# Recognition of the phosphocarrier protein HPr by a nanobody

A phenylalanine in a loop was the only aromatic residue at this site on HPr, a phosphocarrier protein from a Chloroflexota bacterium. Beside it lay an arginine, and nearby an acidic stretch ran from another loop into a helix. All structures and binding effects described here were computed, and none was measured.

Target sequence: MASIDLTVRNPSGLHARPAARFVQAAGRFSSKITVENLDREGSPSIDAKSILLVMTIGVGKGDRIRITALGDDAEPALEALREAVESGLGEPVGT

Starting nanobody: QVQLQESGGGLVQAGGSLRLSCAASGNSISGLTMGWYRQAPGKEREFVAAIASSGKTGYADSVKGRFTISRDNAKNTVYLQMNSLKPEDTAVYYCASMASDYWGQGTQVTVSS

The two are predicted to dock like this:
Amino acid sequence: MASIDLTVRNPSGLHARPAARFVQAAGRFSSKITVENLDREGSPSIDAKSILLVMTIGVGKGDRIRITALGDDAEPALEALREAVESGLGEPVGT
Amino acid sequence: QVQLQESGGGLVQAGGSLRLSCAASGNSISGLTMGWYRQAPGKEREFVAAIASSGKTGYADSVKGRFTISRDNAKNTVYLQMNSLKPEDTAVYYCASMASDYWGQGTQVTVSS
């Protein structure tokens, strides 16, 4: 089991098209992957491969998230999700 | 924008080996997590292996111990060494960028008994 903490910096956070991109990237791996919103009190850790569940944890611009992966490909999965989030999930993460 | 081109597929007897290559162009893969997928006729595309930019790897249970993914960032290329091939490994093998939706066109691997 491995985890990483990230700050989501794109304008839409994990909503709409960015959420779909996040879920698609998570779904490419065989590991069980969960995500939680560290800046929302009481946030559950939910299935990162479910678009519906990802949108329920209310991740907005500037929120910190914890991504946890369990499985043989957990470390490549976490590195790919870091790449996706840090690049902005299809939105600018500029200045 | 990365463009991916797989090669190295072919016909091989069960127990044999093949090495697939995935040449990338248009952008460097050195910071990207890359992977291999396969799709057999009538089945959905399935995960085979991934390699992070750090070099850490992961494999599907069905290929672990037989397949090895590697990368050569200087050549902008990812490899899949496939040993102890079985007829059930027969598929079109695709290279992909794992964080985004860039895929190669695929290379056919056929394993005869």

Numbering runs sequentially along each chain, without an antibody scheme. At the start, the nanobody's CDR1 and CDR2 covered the target's F29, P76 and neighboring acidic residues, while CDR3 and part of the framework met the target's R28. Each mutant was built on the working design, the best one so far, and compared with it.

## 1. G58->P + S100->N

The binder's G58, in CDR2, grazed the target's D72, D73 and P76, while S100, in CDR3, hydrogen-bonded through its backbone to the target's R28. The mutant ranked far worse and could not be placed reliably. Proline may have demanded backbone angles or space that position 58 lacked, but the asparagine could also have been responsible.

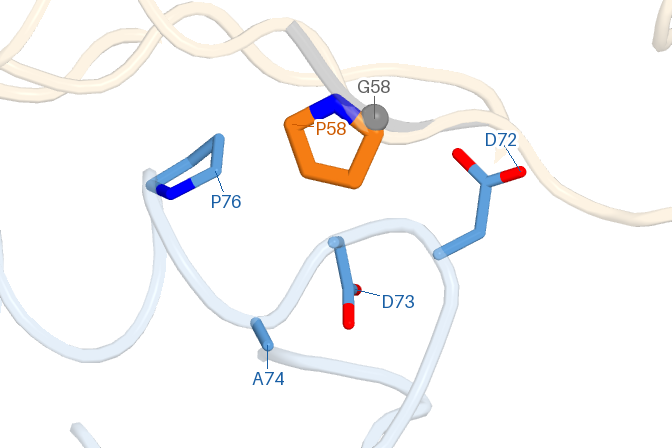
G58->P overlaid on the earlier pose near target D72, D73, A74 and P76, with the old side chain gray, the new one orange and target residues blue. Dashes in these pictures mark polar contacts in a single prediction; the text follows the consensus of the predictions, so the two can differ.

## 2. T33->Y

T33, in CDR1, rested against the target's F29, P76 and A80 and hydrogen-bonded to its E83 through both backbone and side chain. The calculation strongly disfavored tyrosine, leaving the binding orientation uncertain. A large ring probably could not fit where threonine had combined a compact shape with a well-placed hydroxyl.

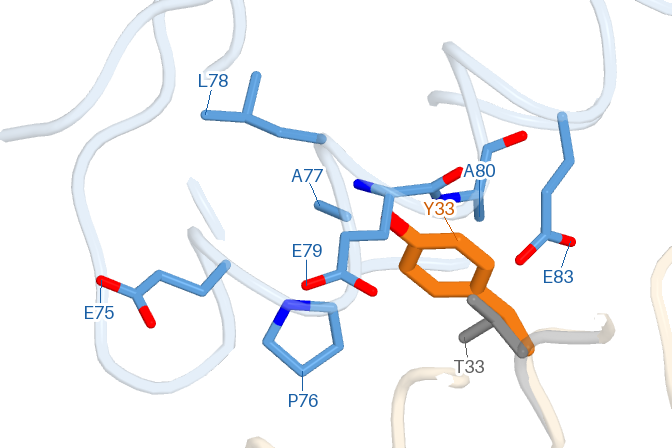
T33->Y overlaid on the earlier pose, with target residues E75 through A80 and E83.

## 3. T33->P

Proline replaced the same threonine, between the target's nonpolar patch and E83. This mutant scored far below the working design, with no dependable pose. Proline is compact but has neither a hydroxyl nor a backbone NH, suggesting that the position needed hydrogen bonding as well as modest size.

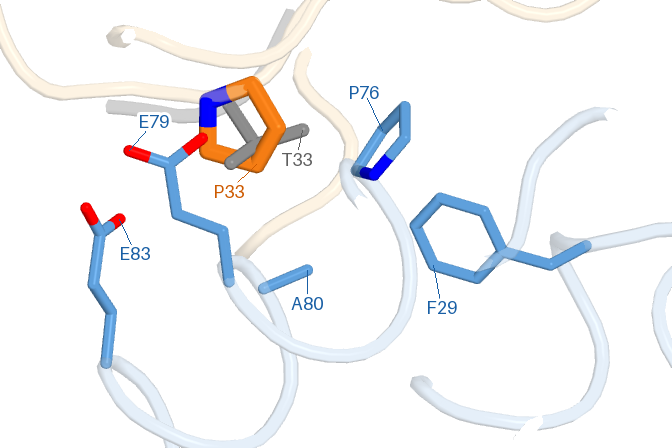
T33->P with target F29, P76, E79, A80 and E83.

## 4. S54->N + Y59->V

In CDR2, S54 hydrogen-bonded to the target's E79, and the backbone of Y59 to its D72. The predicted effect was strongly negative, and no convincing complex emerged. Asparagine may have fitted the glutamate poorly, or valine may have shifted the backbone; the two effects could not be separated.

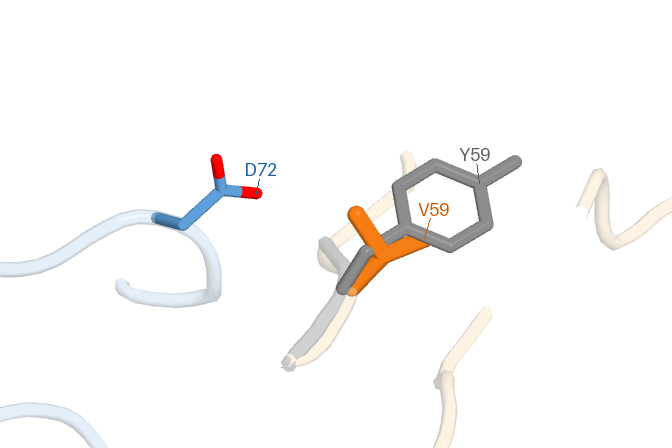
Y59->V overlaid on the earlier pose beside target D72.

## 5. M98->A

M98, in CDR3, lay against the target's R28 and F29, with a backbone hydrogen bond to R28. Alanine was expected to enhance affinity greatly, and the mutant became the working design.

A98 kept the hydrogen bond and the F29 contact. The target's R28 now lay against framework W103 and gained a bond to the binder's S97 backbone, although its salt bridge with the binder's D101 disappeared, as did contact between binder A99 and target A80. Removing the long side chain probably let the arginine settle differently against the nanobody.

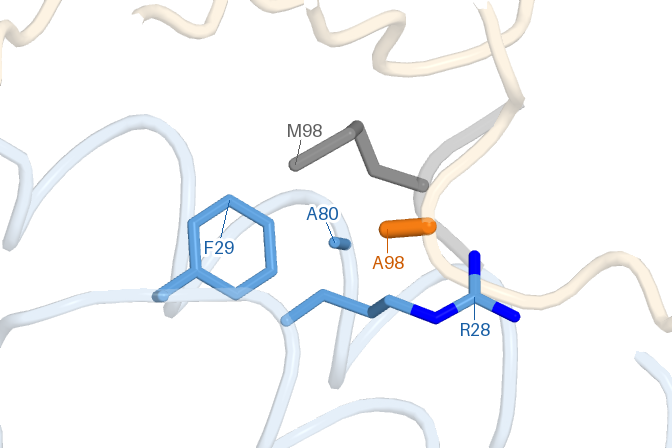
M98->A with target R28, F29 and A80.

## 6. L32->R

L32, in CDR1, only brushed the target's E83. Arginine ranked worse. It remained just as marginal a contact and formed no salt bridge, so a nearby opposite charge brought no evident benefit. The contacts did not explain the decline.

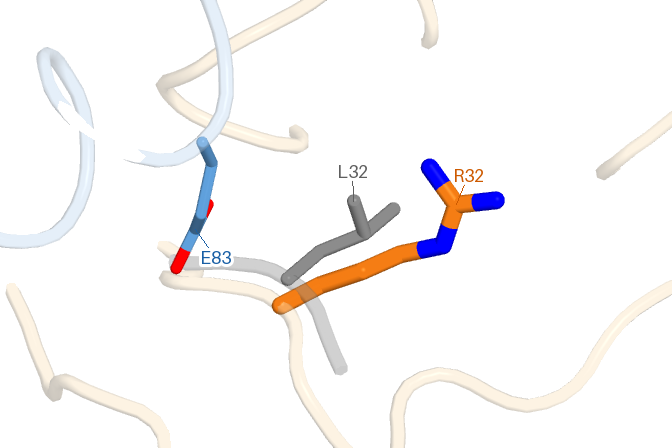
L32->R near target E83.

## 7. S100->G

The backbone of the binder's S100 now hydrogen-bonded to both Q24 and R28 of the target. Glycine was expected to reduce affinity sharply. It made neither bond and hardly reached R28. That arginine gained a bond to the binder's A99 backbone but lost the one to S97, and binder T33 left target F29. Serine may have helped hold the loop in shape, since even backbone contacts can depend on a side chain.

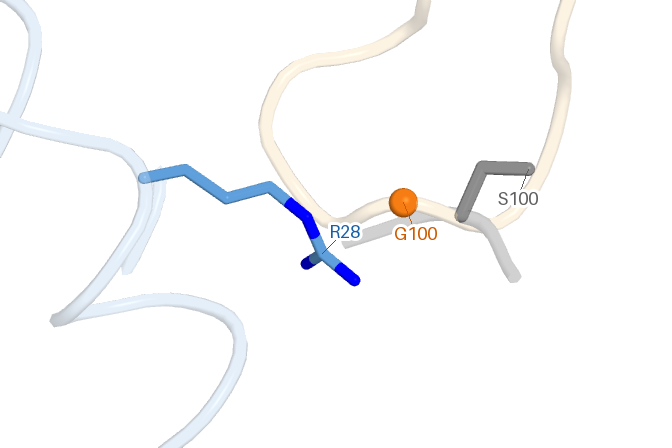
S100->G beside target R28.

## 8. G58->E

Glutamate replaced the CDR2 glycine that skimmed the target's D72, D73 and P76. The mutant scored far below the working design and gave no trustworthy pose. Repulsion from the aspartates was plausible, though a need for glycine's small size or flexibility would also fit the earlier proline mutant.

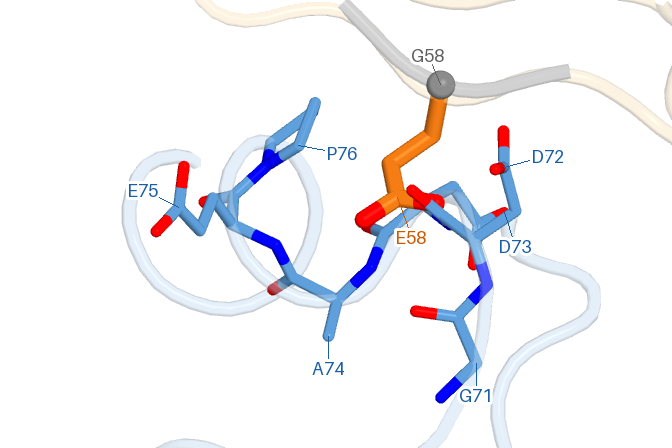
G58->E overlaid on the earlier pose, with target residues G71 through P76.

## 9. S53->A + G55->L

Within CDR2, S53 lightly touched the target's E79 and E83, and G55 had no persistent partner. The calculation favored this pair, and both changes were carried forward. A53 remained peripheral and L55 made no lasting contact, so the interface offered no explanation. An effect on loop shape was possible, but neither change could be credited alone.

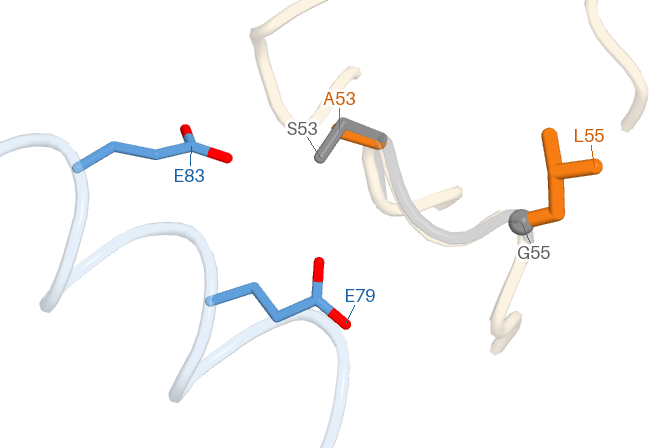
S53->A + G55->L with target E79 and E83.

## 10. S97->T

S97, at the base of CDR3, hydrogen-bonded through its backbone to the target's R28. The predicted effect of threonine was positive, making this the new working design.

The bond persisted, and the binder's A99 settled against the target's A80, E83 and A84. Contacts between binder F47 and target S30, and between binder A98 and target A25, were lost. The branched side chain probably acted indirectly, turning the loop toward the helix that carries A80.

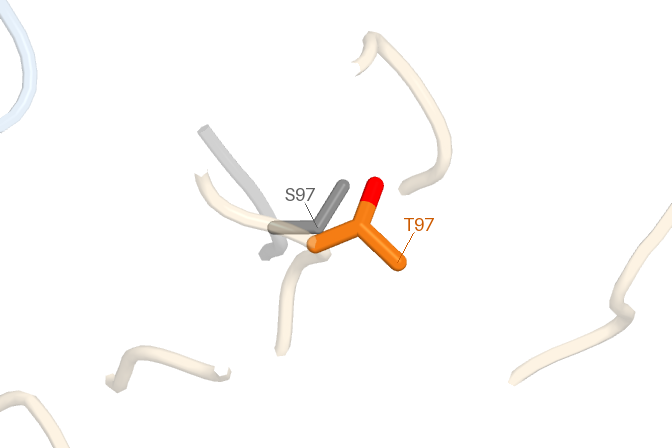
S97->T, with no target residue close enough to be drawn.

## 11. A98->Q

The binder's A98 sat against the target's F29. With glutamine there, the mutant ranked worse. Q98 touched the target's A80 instead, the binder's A99 lost its hold on A80, E83 and A84, and framework F47 regained target S30. The longer, polar side chain apparently displaced its neighbor from the helix.

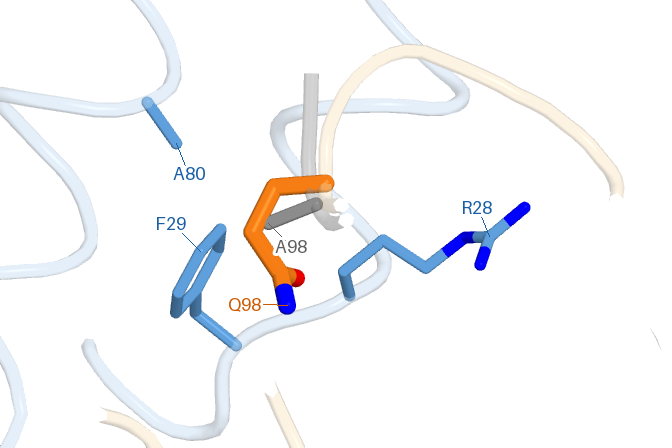
A98->Q with target R28, F29 and A80.

## 12. G31->D + A50->V

G31, in CDR1, lay at the fringe of the target's E83, while A50, in CDR2, contacted its F29 and P76. The pair scored below the working design.

D31 stayed peripheral and V50 kept alanine's partners. However, the binder's T33 lost target P76 and its K56 gained it, while its F47 moved from target F29 to S30. Valine may have crowded the patch, or aspartate may have been repelled by E83.

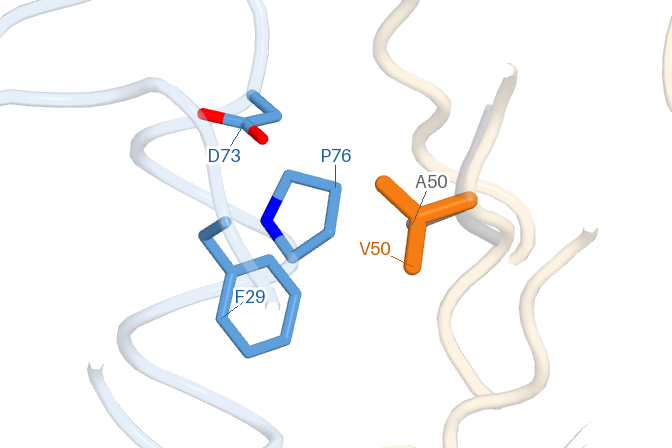
A50->V with target F29, D73 and P76.

## 13. Y59->H + A98->S

The binder's Y59 made a backbone hydrogen bond to target D72, and its A98 touched target F29. This combination was strongly disfavored by the calculation.

H59 lost the bond. S98 left F29 for the target's A80 and hydrogen-bonded to E83, while binder A99 came off the helix and binder F47 reached target S30. The resemblance to the glutamine mutant suggested that polarity at 98 redirected the loop, although histidine may have contributed to the decline.

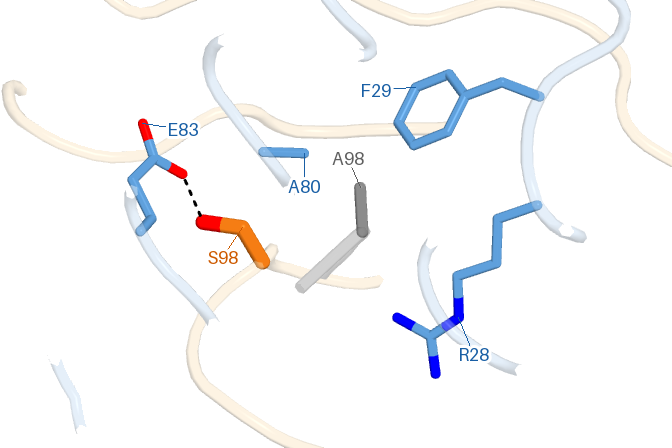
A98->S with target R28, F29, A80 and E83.

## 14. T57->G

T57, in CDR2, made only glancing contact with the target's D72 and P76. The predicted effect of glycine was negative. Its own contacts were similar, and binder F47 gained target S30, which explained little. Threonine's preference for an extended backbone may have steadied this strand.

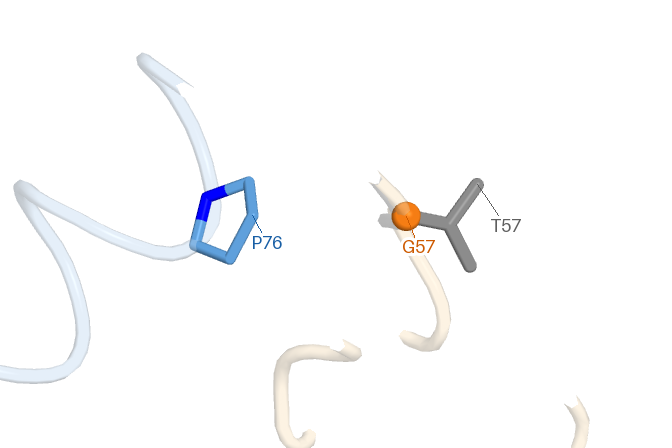
T57->G near target P76.

## 15. G31->M + D101->R

The binder's G31 bordered the target's E83, and D101, in CDR3, had by now recovered its salt bridge with the target's R28. The mutant ranked far worse.

M31 remained marginal, while R101 lost the bridge and approached the target's like-charged R21. Binder A98 gained target Q24 and A25, and binder F47 gained target S30, but binder A99 left A80, E83 and A84. Charge reversal was the likelier cause, though it was not tested alone.

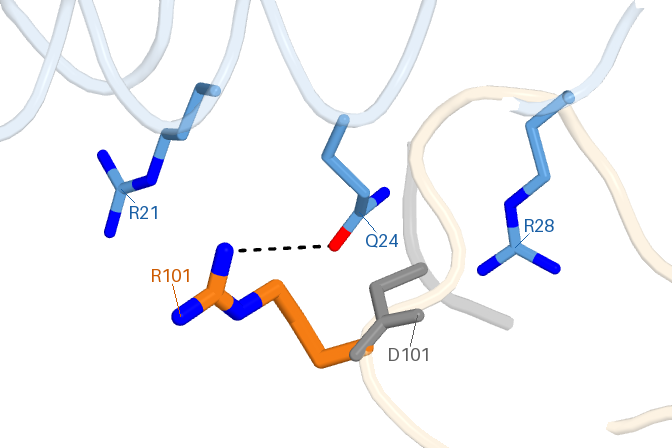
D101->R with target R21, Q24 and R28.

## 16. T33->E + A99->W

The binder's T33 bridged the target's F29, P76, A80 and E83, and its A99 nestled against A80, E83 and A84. A large reduction in affinity was expected, and the pose was unresolved. Glutamate would put an acid beside E83, and tryptophan a bulky ring against the helix; either might have sufficed.

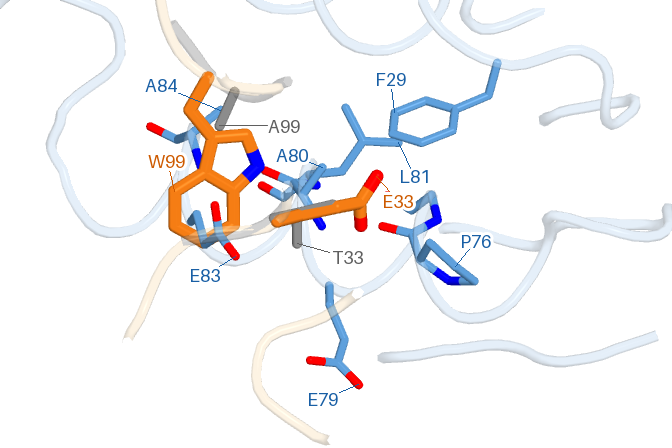
T33->E + A99->W overlaid on the earlier pose, with target residues including F29, P76, A80, E83 and A84.

## 17. A98->F

Phenylalanine replaced the CDR3 alanine touching the target's F29. The mutant scored far below the working design. F98 contacted the target's R28, F29 and A80 and made a backbone hydrogen bond to R28, but the binder's T33, F47 and A50 all lost F29. The ring apparently wedged them away. Together with methionine and glutamine, it suggested that long or bulky side chains fitted poorly here.

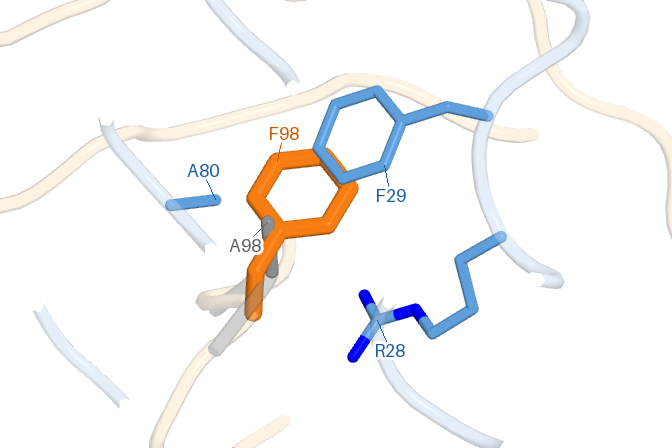
A98->F with target R28, F29 and A80.

## What the target wanted

The best design, mutant 10, carried S53->A + G55->L + S97->T + M98->A. It ranked far better than the start, with a confidently predicted interface.

Final nanobody: QVQLQESGGGLVQAGGSLRLSCAASGNSISGLTMGWYRQAPGKEREFVAAIAASLKTGYADSVKGRFTISRDNAKNTVYLQMNSLKPEDTAVYYCATAASDYWGQGTQVTVSS

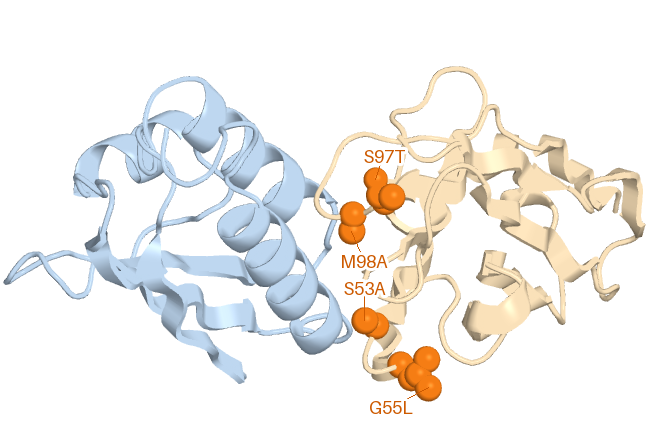
The final complex, with the target pale blue, the binder pale orange and side chains that differ from the start as orange spheres.

The predictions favored a close fit around the target's F29, shared by the binder's T33, F47, A50 and A98. Position 33 suited a compact hydrogen-bonding side chain facing target E83, and position 98 a small nonpolar one. Threonine at 97 appeared to help seat the small A99 against the target's helix.

The target's R28 was held by the binder's aromatic Y37 and W103, acidic D101, and the backbones of T97 and S100. Along the acidic stretch, the binder's S54 hydroxyl and Y59 backbone supplied hydrogen bonds, while K56 and K64 paired with target E75 and D72, though these lysines were never varied.

The predictions argued against bulk or proline at binder position 33, large or polar residues at 98, glycine at 57 or 100, arginine at 32, glutamate at 58 and, less certainly, positive charge at 101. They favored small side chains that left their neighbors room to reach the target.